The target is a cysteine methyltransferase, or possibly one domain of it: MDQLYFERSKRQLLRDALRPNEQRDLAFRRMILSIPSGKVSTYGAVAAAAGYPRYHRAVARLLRTDPADSLPWQRVLGAGGEIKLRGAAAKEQRARLKLEGVAFISGRVDMNQFEHILAPWQVYRTE

The starting binder is a nanobody, numbered sequentially along its chain: QVQLQESGGGLVQPGGSLRLSCAASGSISSFYRMGWYRQDPGKGRELVALIYPNGRTSYAGSVKGRFTISRDNAKNTVYLEMSSLKPEDTAVYYCNAIKIDSNLNVYAFWGQGTQVTVSS

Computed backbone of the complex, before any changes:
């Protein structure tokens, strides 16, 4: 009984700090931060593992607009290892992945070798 | 365990200025973000300003141009410079920090609050 109320209080403290979409964006952020150097994942896999399947566009938005500028955005790709960015940003993503040791086959990342399988994430903790 | 302590609140006339401080018991360079919130009695907490480790800031529309958030990593302190204060700014102001640790757990820390009263 007291532990249930204590846990609800901790979650409430975190929710009091979060803006409407920030809870979802923090879930995406945690998934993206869990991708090791030299590995990759997809926008869809990040969204699904975060508990928001079909929200792959919101993952892409977070990566473009990250206010902390601290996400390893280069590690997130389209399905089949496709770089979805264009122009200079695409060249930068490819260069960063190559420095991490990620290999490309016919312009796509070799997902059989380099895909990191994301584990489903649980709800936030406070304190 | 991080503790946050606000100071600098008080009574001020409309048009006046105050500087709030939030001292942290640990290094603020490790936080995902820090910010200021405010609360009227019987209402929910309202976001006022945020600051990120890279120096990026964000403000509520009602305070933009009048309030400035800043940080001093050496002093482990975040500030809110408030100018052109209005009666509507009267509230308890709370300091907040969000930390994402190396295990990716998310923590929120709150101060106890400091009263700001703007009244003629």
């Amino acid at each position: 009984m007291d532990q249930l109320y204590f846990e609800r209080s901790k979650r409430q403290l975190l929710r009091d700090a979060l803006r409407p979409n920030e809870q979802r964006d923090l879930a995406f952020r945690r998934m993206i931060l869990s991708i090791p150097s030299g590995k990759v994942s997809t926008y869809g896999a990040v969204a699904a593992a975060a508990g928001y399947p079909r929200y792959h566009r919101a993952v892409a938005r977070l990566l473009r607009t990250d206010p902390a500028d601290s996400l390893p955005w280069q590690r997130v790709l389209g399905a089949g290892g496709e770089i979805k960015l264009r122009g200079a940003a695409a060249k930068e993503q490819r260069a960063r992945l190559k420095l991490e040791g990620v290999a490309f086959i016919s312009g796509r990342v070799d997902m059989n070798q380099f895909e990191h399988i994301l584990a489903p994430w649980q709800v936030y903790r406070t304190e | 365990q991080v503790q946050l302590q606000e100071s600098g609140g008080g009574l001020v006339q409309p048009g006046g200025s105050l500087r709030l401080s939030c001292a942290a018991s640990g290094s603020i360079s490790s936080f995902y973000r820090m910010g200021w919130y405010r609360q009227d009695p019987g209402k929910g907490r309202e976001l006022v300003a945020l600051i990120y480790p890279n120096g990026r800031t964000s403000y509520a529309g009602s305070v933009k141009g009048r309030f400035t958030i800043s940080r001093d990593n050496a002093k482990n302190t975040v500030y809110l410079e408030m100018s052109s204060l209005k009666p509507e700014d009267t509230a308890v102001y709370y300091c907040n920090a969000i930390k994402i640790d190396s295990n990716l757990n998310v923590y929120a820390f709150w101060g106890q609050g400091t009263q700001v009263t703007v009244s003629s």

Every structure and binding outcome here comes from computation rather than experiment.

Ala108, in the binder's CDR3, rests against the target's helical Leu13 and Leu14. With the starting design as the reference, what does Ala108Ser do?

It is predicted to destabilize the complex severely, leaving no reliable binding pose. The likely cost is a hydroxyl that gives up water to sit among leucines, which offer it no polar side chain in return.

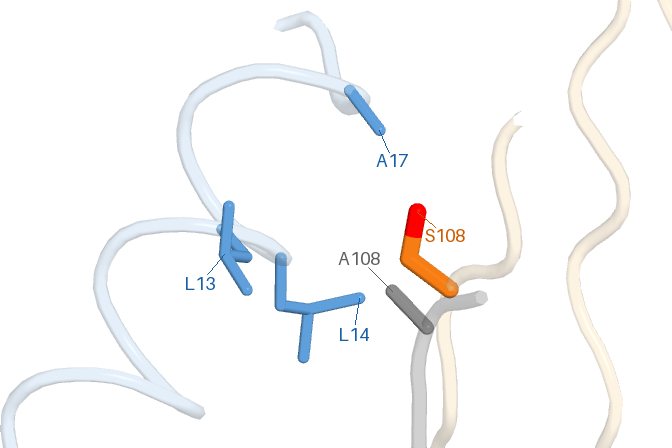
Ala108Ser beside target Leu13, Leu14 and Ala17, with the old side chain gray, the new one orange and target residues blue. In every panel, a dashed line is a polar contact in that particular model; the text counts only contacts that most of the models share.

Arg33 in CDR1 forms a salt bridge with target Glu22 and hydrogen-bonds to the backbone of Ala17, though it lies near the like-charged Arg19. How does Arg33Asn fare?

Strong destabilization is predicted, and the binder has no dependable placement. Asparagine is short and neutral, so losing the salt bridge probably outweighs any relief from repulsion.

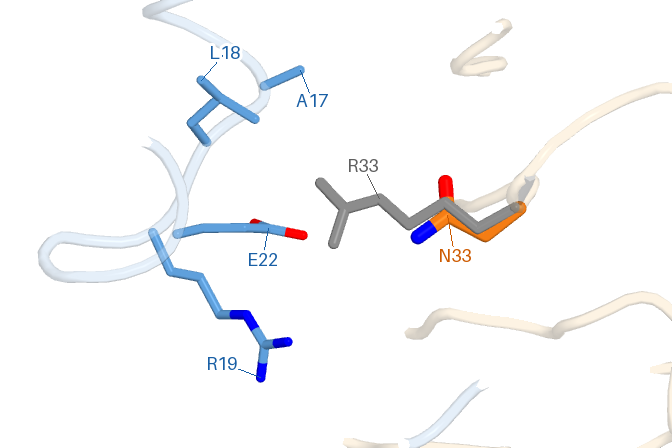
Arg33Asn overlaid on the reference pose, with target Ala17, Arg19 and Glu22.

Tyr52 in CDR2 lies against Pro67 and Ala68 in a target loop. What follows from Tyr52Phe, which removes only the hydroxyl?

The swap is predicted to destabilize the complex greatly, and no convincing pose emerges. The hydroxyl seems to matter, although tyrosine's packing contacts do not explain why.

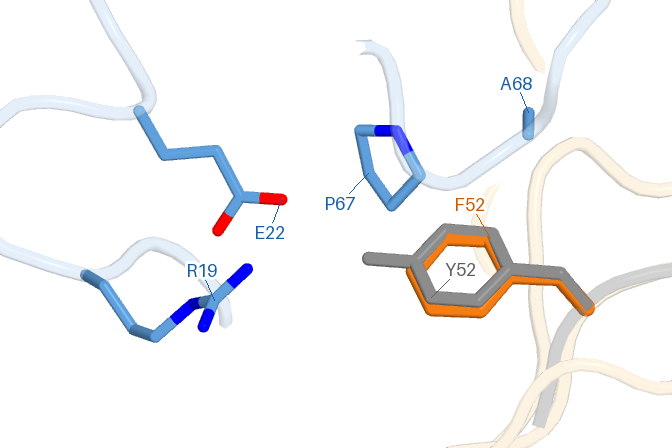
Tyr52Phe overlaid on the reference pose, with target Glu22, Pro67 and Ala68.

Asn105 in CDR3 only grazes target Arg125. What happens with Asn105Trp?

The modelled complex is far less stable, with no trustworthy arrangement. So faint a contact cannot account for this; the bulky ring may crowd the interface or reshape CDR3.

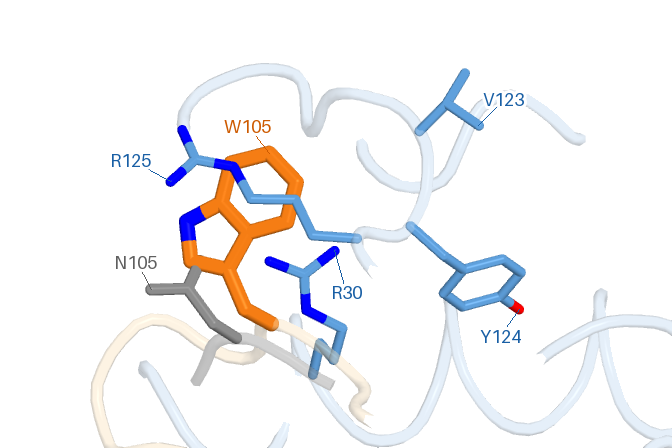
Asn105Trp overlaid on the reference pose, with target Arg30, Tyr124 and Arg125.

Asn54 in CDR2 hydrogen-bonds to the target backbone at Pro67 and Ala68. What is the effect of Asn54Asp?

This mutant is predicted to destabilize the complex sharply and finds no clear pose. Aspartate keeps the shape but cannot donate a side-chain hydrogen bond, and nearby target Asp69 may repel it.

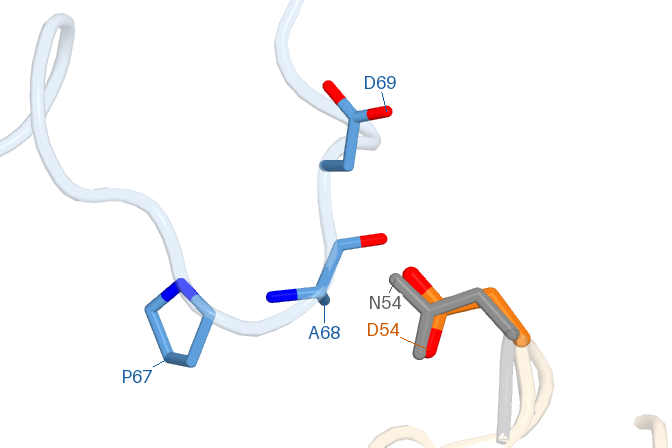
Asn54Asp overlaid on the reference pose, with target Pro67, Ala68 and Asp69.

Val106 in CDR3 touches target Leu14, Arg30 and Tyr124. How does Val106Ile compare?

It is predicted to stabilize the complex and becomes the reference. Isoleucine keeps the contact with Leu14 and reaches Leu26, while those with Arg30 and Tyr124 drop away. Its extra carbon probably fills the hydrophobic space between the leucines better.

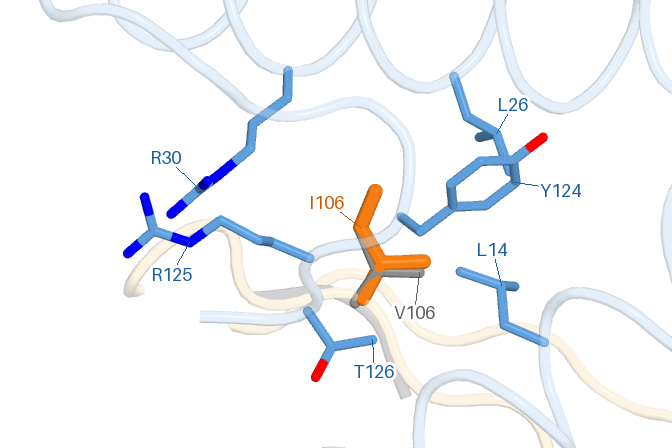
Val106Ile with target Leu14, Leu26, Arg30 and Tyr124.

Binder Tyr52 still lies on the target's Pro67 and Ala68. What does Tyr52Arg bring?

The prediction is a much less stable complex, without a credible pose. A flexible, charged chain is presumably a poor substitute for a rigid ring on this small nonpolar surface.

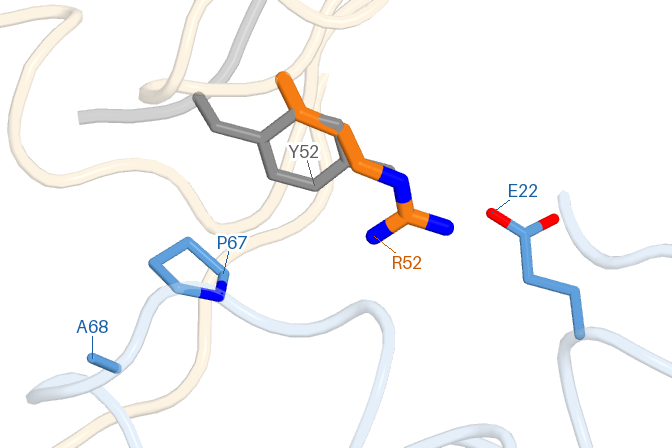
Tyr52Arg with target Glu22, Pro67 and Ala68.

The binder's Ile106 now contacts target Leu14 and Leu26. What comes of Ile106Ser?

Serine is predicted to destabilize the complex heavily, and the placement becomes uncertain. A small polar side chain likely leaves the leucines uncovered, consistent with isoleucine's advantage over valine.

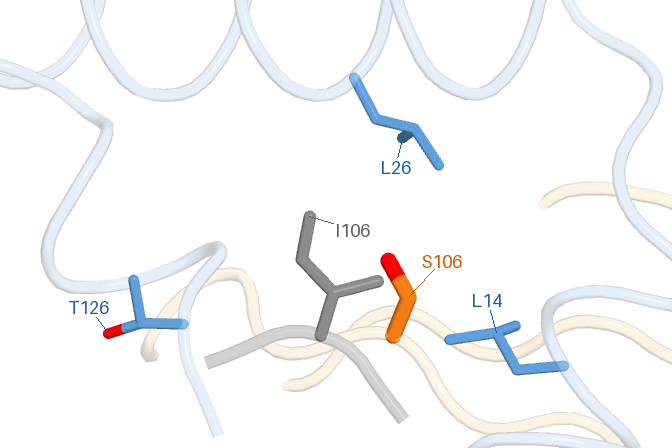
Ile106Ser with target Leu14 and Leu26.

Binder Arg33 retains its links to target Glu22 and the Ala17 backbone. How does the complex respond to Arg33Thr?

A large loss of stability is predicted, again with no settled pose. Threonine, like asparagine, lacks both length and charge, which suggests that the position needs arginine's reach toward Glu22.

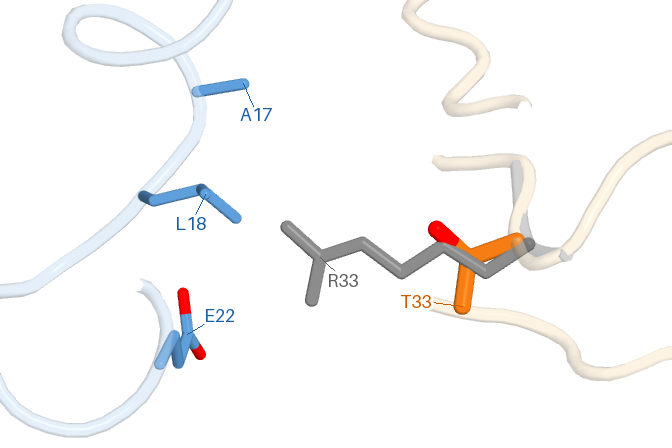
Arg33Thr overlaid on the reference pose, with target Ala17, Leu18 and Glu22.

Leu104 in CDR3 sits against the target helix at Arg30, Leu33 and Ser34, and its backbone hydrogen-bonds to Arg30. What does Leu104Phe change?

It is predicted to destabilize the complex. Phenylalanine still touches Leu33 and Ser34 but loses both the packing and the hydrogen bond with Arg30. The larger ring may push the loop out of position.

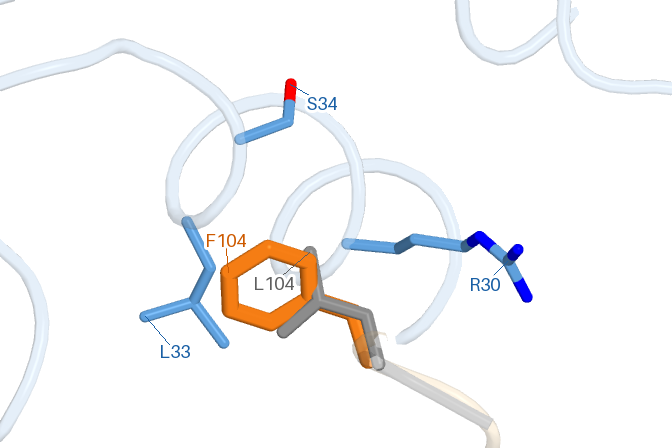
Leu104Phe with target Arg30, Leu33 and Ser34.

Ile98 in CDR3 lightly brushes target Leu14, Ala17 and Leu18. How does Ile98Lys turn out?

Predicted stability falls steeply, and no pose can be trusted. Those neighbors are all nonpolar, so the swap probably buries a charge without a partner.

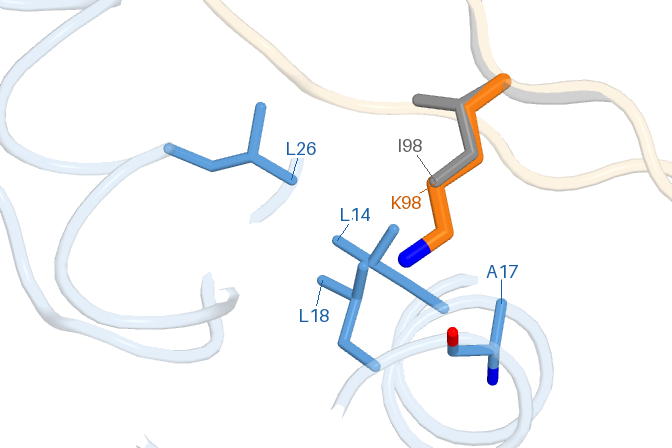
Ile98Lys overlaid on the reference pose, with target Leu14, Ala17, Leu18 and Leu26.

Ser58 in CDR2 has no lasting contact with the target. What is the result of Ser58Asp?

The swap is predicted to stabilize the complex and joins Ile106 in the reference. Asp58 forms a salt bridge with Arg19 in a target loop. That charge pair apparently outweighs the hydrogen bond that binder Arg56 loses with the backbone of target Asp66.

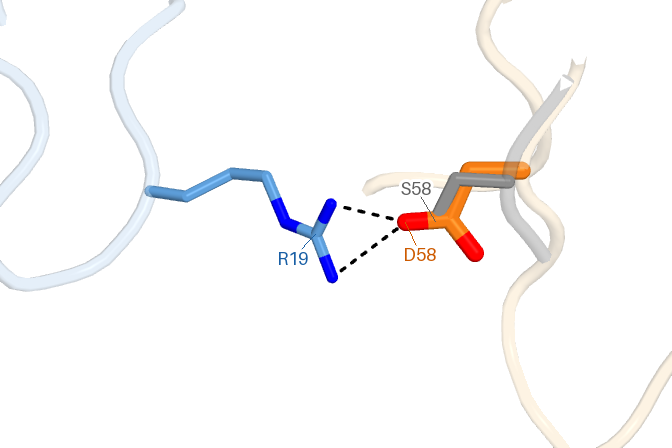
Ser58Asp with target Arg19.

In this reference, binder Tyr52 continues to cover target Pro67 and Ala68. How does Tyr52Gln perform?

Glutamine is predicted to destabilize the complex greatly, with no reliable pose. It offers a polar tip without a ring, whereas phenylalanine offered a ring without a polar tip. The site may need both.

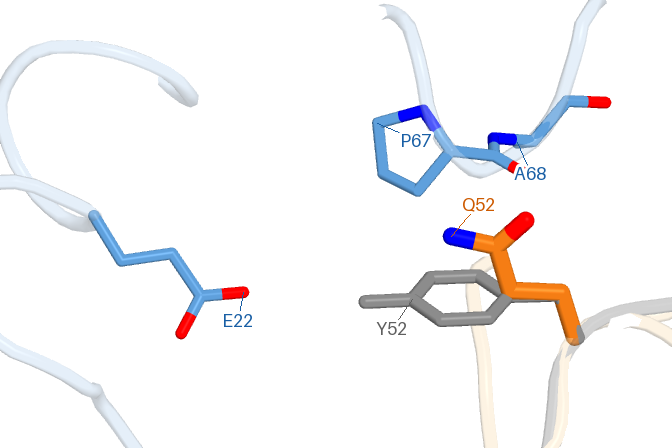
Tyr52Gln overlaid on the reference pose, with target Glu22, Pro67 and Ala68.

Binder Asn54 hydrogen-bonds to the backbone of target Pro67 and Ala68 and also leans on Ala68. What happens with Asn54Lys?

Stabilization is predicted, so Lys54 is carried forward with Asp58 and Ile106. It trades the old contacts for a hydrogen bond to the backbone of target Asp69. Given aspartate's result, this loop seems to prefer a donor, and positive charge may help, although no salt bridge appears.

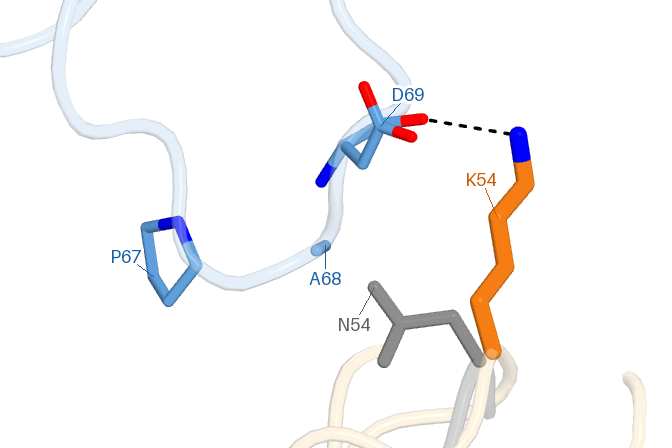
Asn54Lys with target Pro67, Ala68 and Asp69.

Binder Leu104 still meets target Arg30, Leu33 and Ser34, with its backbone bonded to Arg30. What does Leu104Asp do?

This mutant is predicted to destabilize the complex. Aspartate lies against Arg30 and forms a salt bridge with it, while binder Arg56 gains a hydrogen bond to the backbone of target Thr65. These gains apparently cannot repay the lost contacts with Leu33 and Ser34 or the backbone bond to Arg30, which phenylalanine also lost.

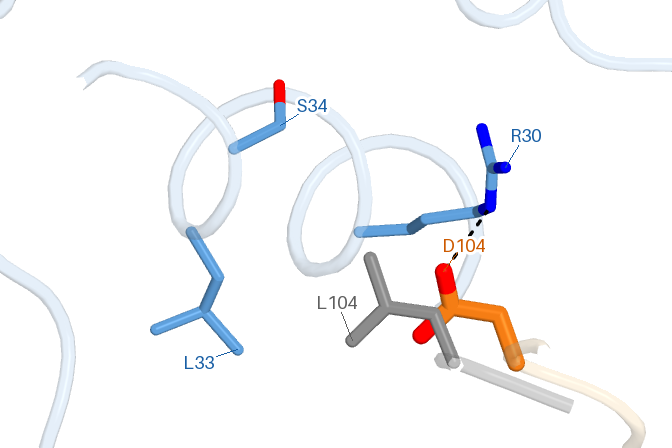
Leu104Asp with target Arg30, Leu33 and Ser34.

Binder Ala108 remains against target Leu13 and Leu14. What follows from Ala108Asn?

The complex is predicted to be strongly destabilized. Asparagine touches Leu14 and hydrogen-bonds to the Leu13 backbone, and binder Arg56 again bonds to the backbone of target Thr65. As with serine, a polar group on this hydrophobic patch probably costs more than it returns.

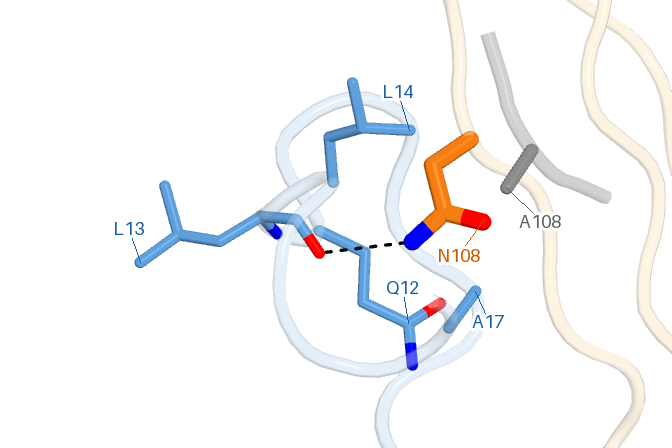
Ala108Asn with target Leu13, Leu14 and Ala17.

At that same contact between binder Ala108 and target Leu13 and Leu14, how does Ala108Leu fare?

Predicted stability is essentially unchanged, and the reference stays. Leucine contacts target Phe6, Leu14 and Ala17, and binder Arg45 picks up Leu13 and Asp16, including a backbone hydrogen bond to Asp16. Meanwhile binder Leu47 leaves target Arg19, Ile106 leaves Leu14, and Trp110 loses its hydrogen bond to Leu13. The gains and losses seem to cancel, suggesting that polarity matters more here than size.

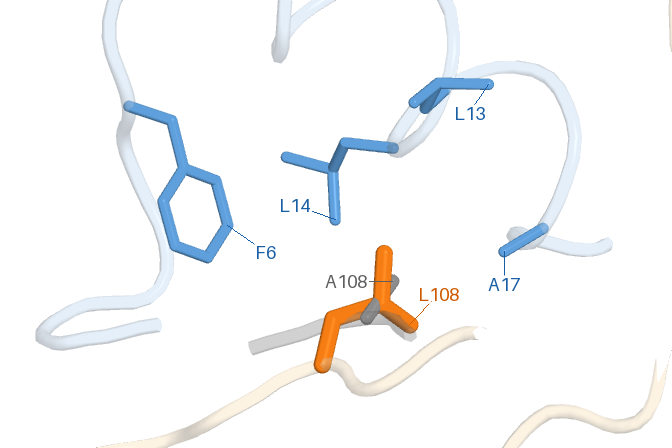
Ala108Leu with target Phe6, Leu13, Leu14 and Ala17.

The best design overall combines Val106Ile, Ser58Asp and Asn54Lys. It is predicted to form a far more stable complex than the starting nanobody, and its interface is modelled with confidence: QVQLQESGGGLVQPGGSLRLSCAASGSISSFYRMGWYRQDPGKGRELVALIYPKGRTDYAGSVKGRFTISRDNAKNTVYLEMSSLKPEDTAVYYCNAIKIDSNLNIYAFWGQGTQVTVSS

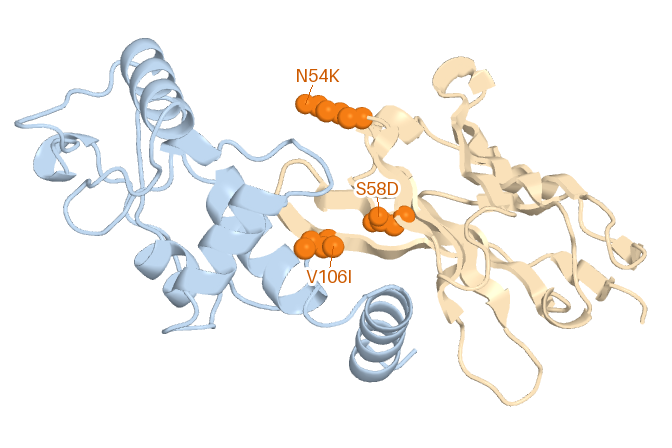
The final complex, with the target pale blue, the binder pale orange and the side chains that differ from the start as orange spheres.

The predictions favor nonpolar cover for the target's helical patch of Leu13, Leu14, Ala17 and Leu26. The binder supplies it with Ile98, Ile106 and alanine or leucine at 108, supported by framework Tyr37 and Trp110. Leu104 suits the helix at target Arg30, Leu33 and Ser34, where it preserves a backbone hydrogen bond.

They also favor well-placed charges: binder Arg33 opposite target Glu22, and Asp58 opposite Arg19, which Leu47 and Leu50 also contact. At the target loop from Pro67 to Asp69, they prefer tyrosine at binder position 52 and a donor, best lysine among those tried, at 54. Binder Tyr32 spans target Ala68, Leu26 and Arg29.

The swaps to avoid, by these predictions, are polar or charged side chains at binder positions 98, 106 and 108, short neutral ones at 33, aspartate at 54, tryptophan at 105, and the tested replacements for Tyr52 and Leu104. A new hydrogen bond or salt bridge is not expected to help when it costs hydrophobic cover.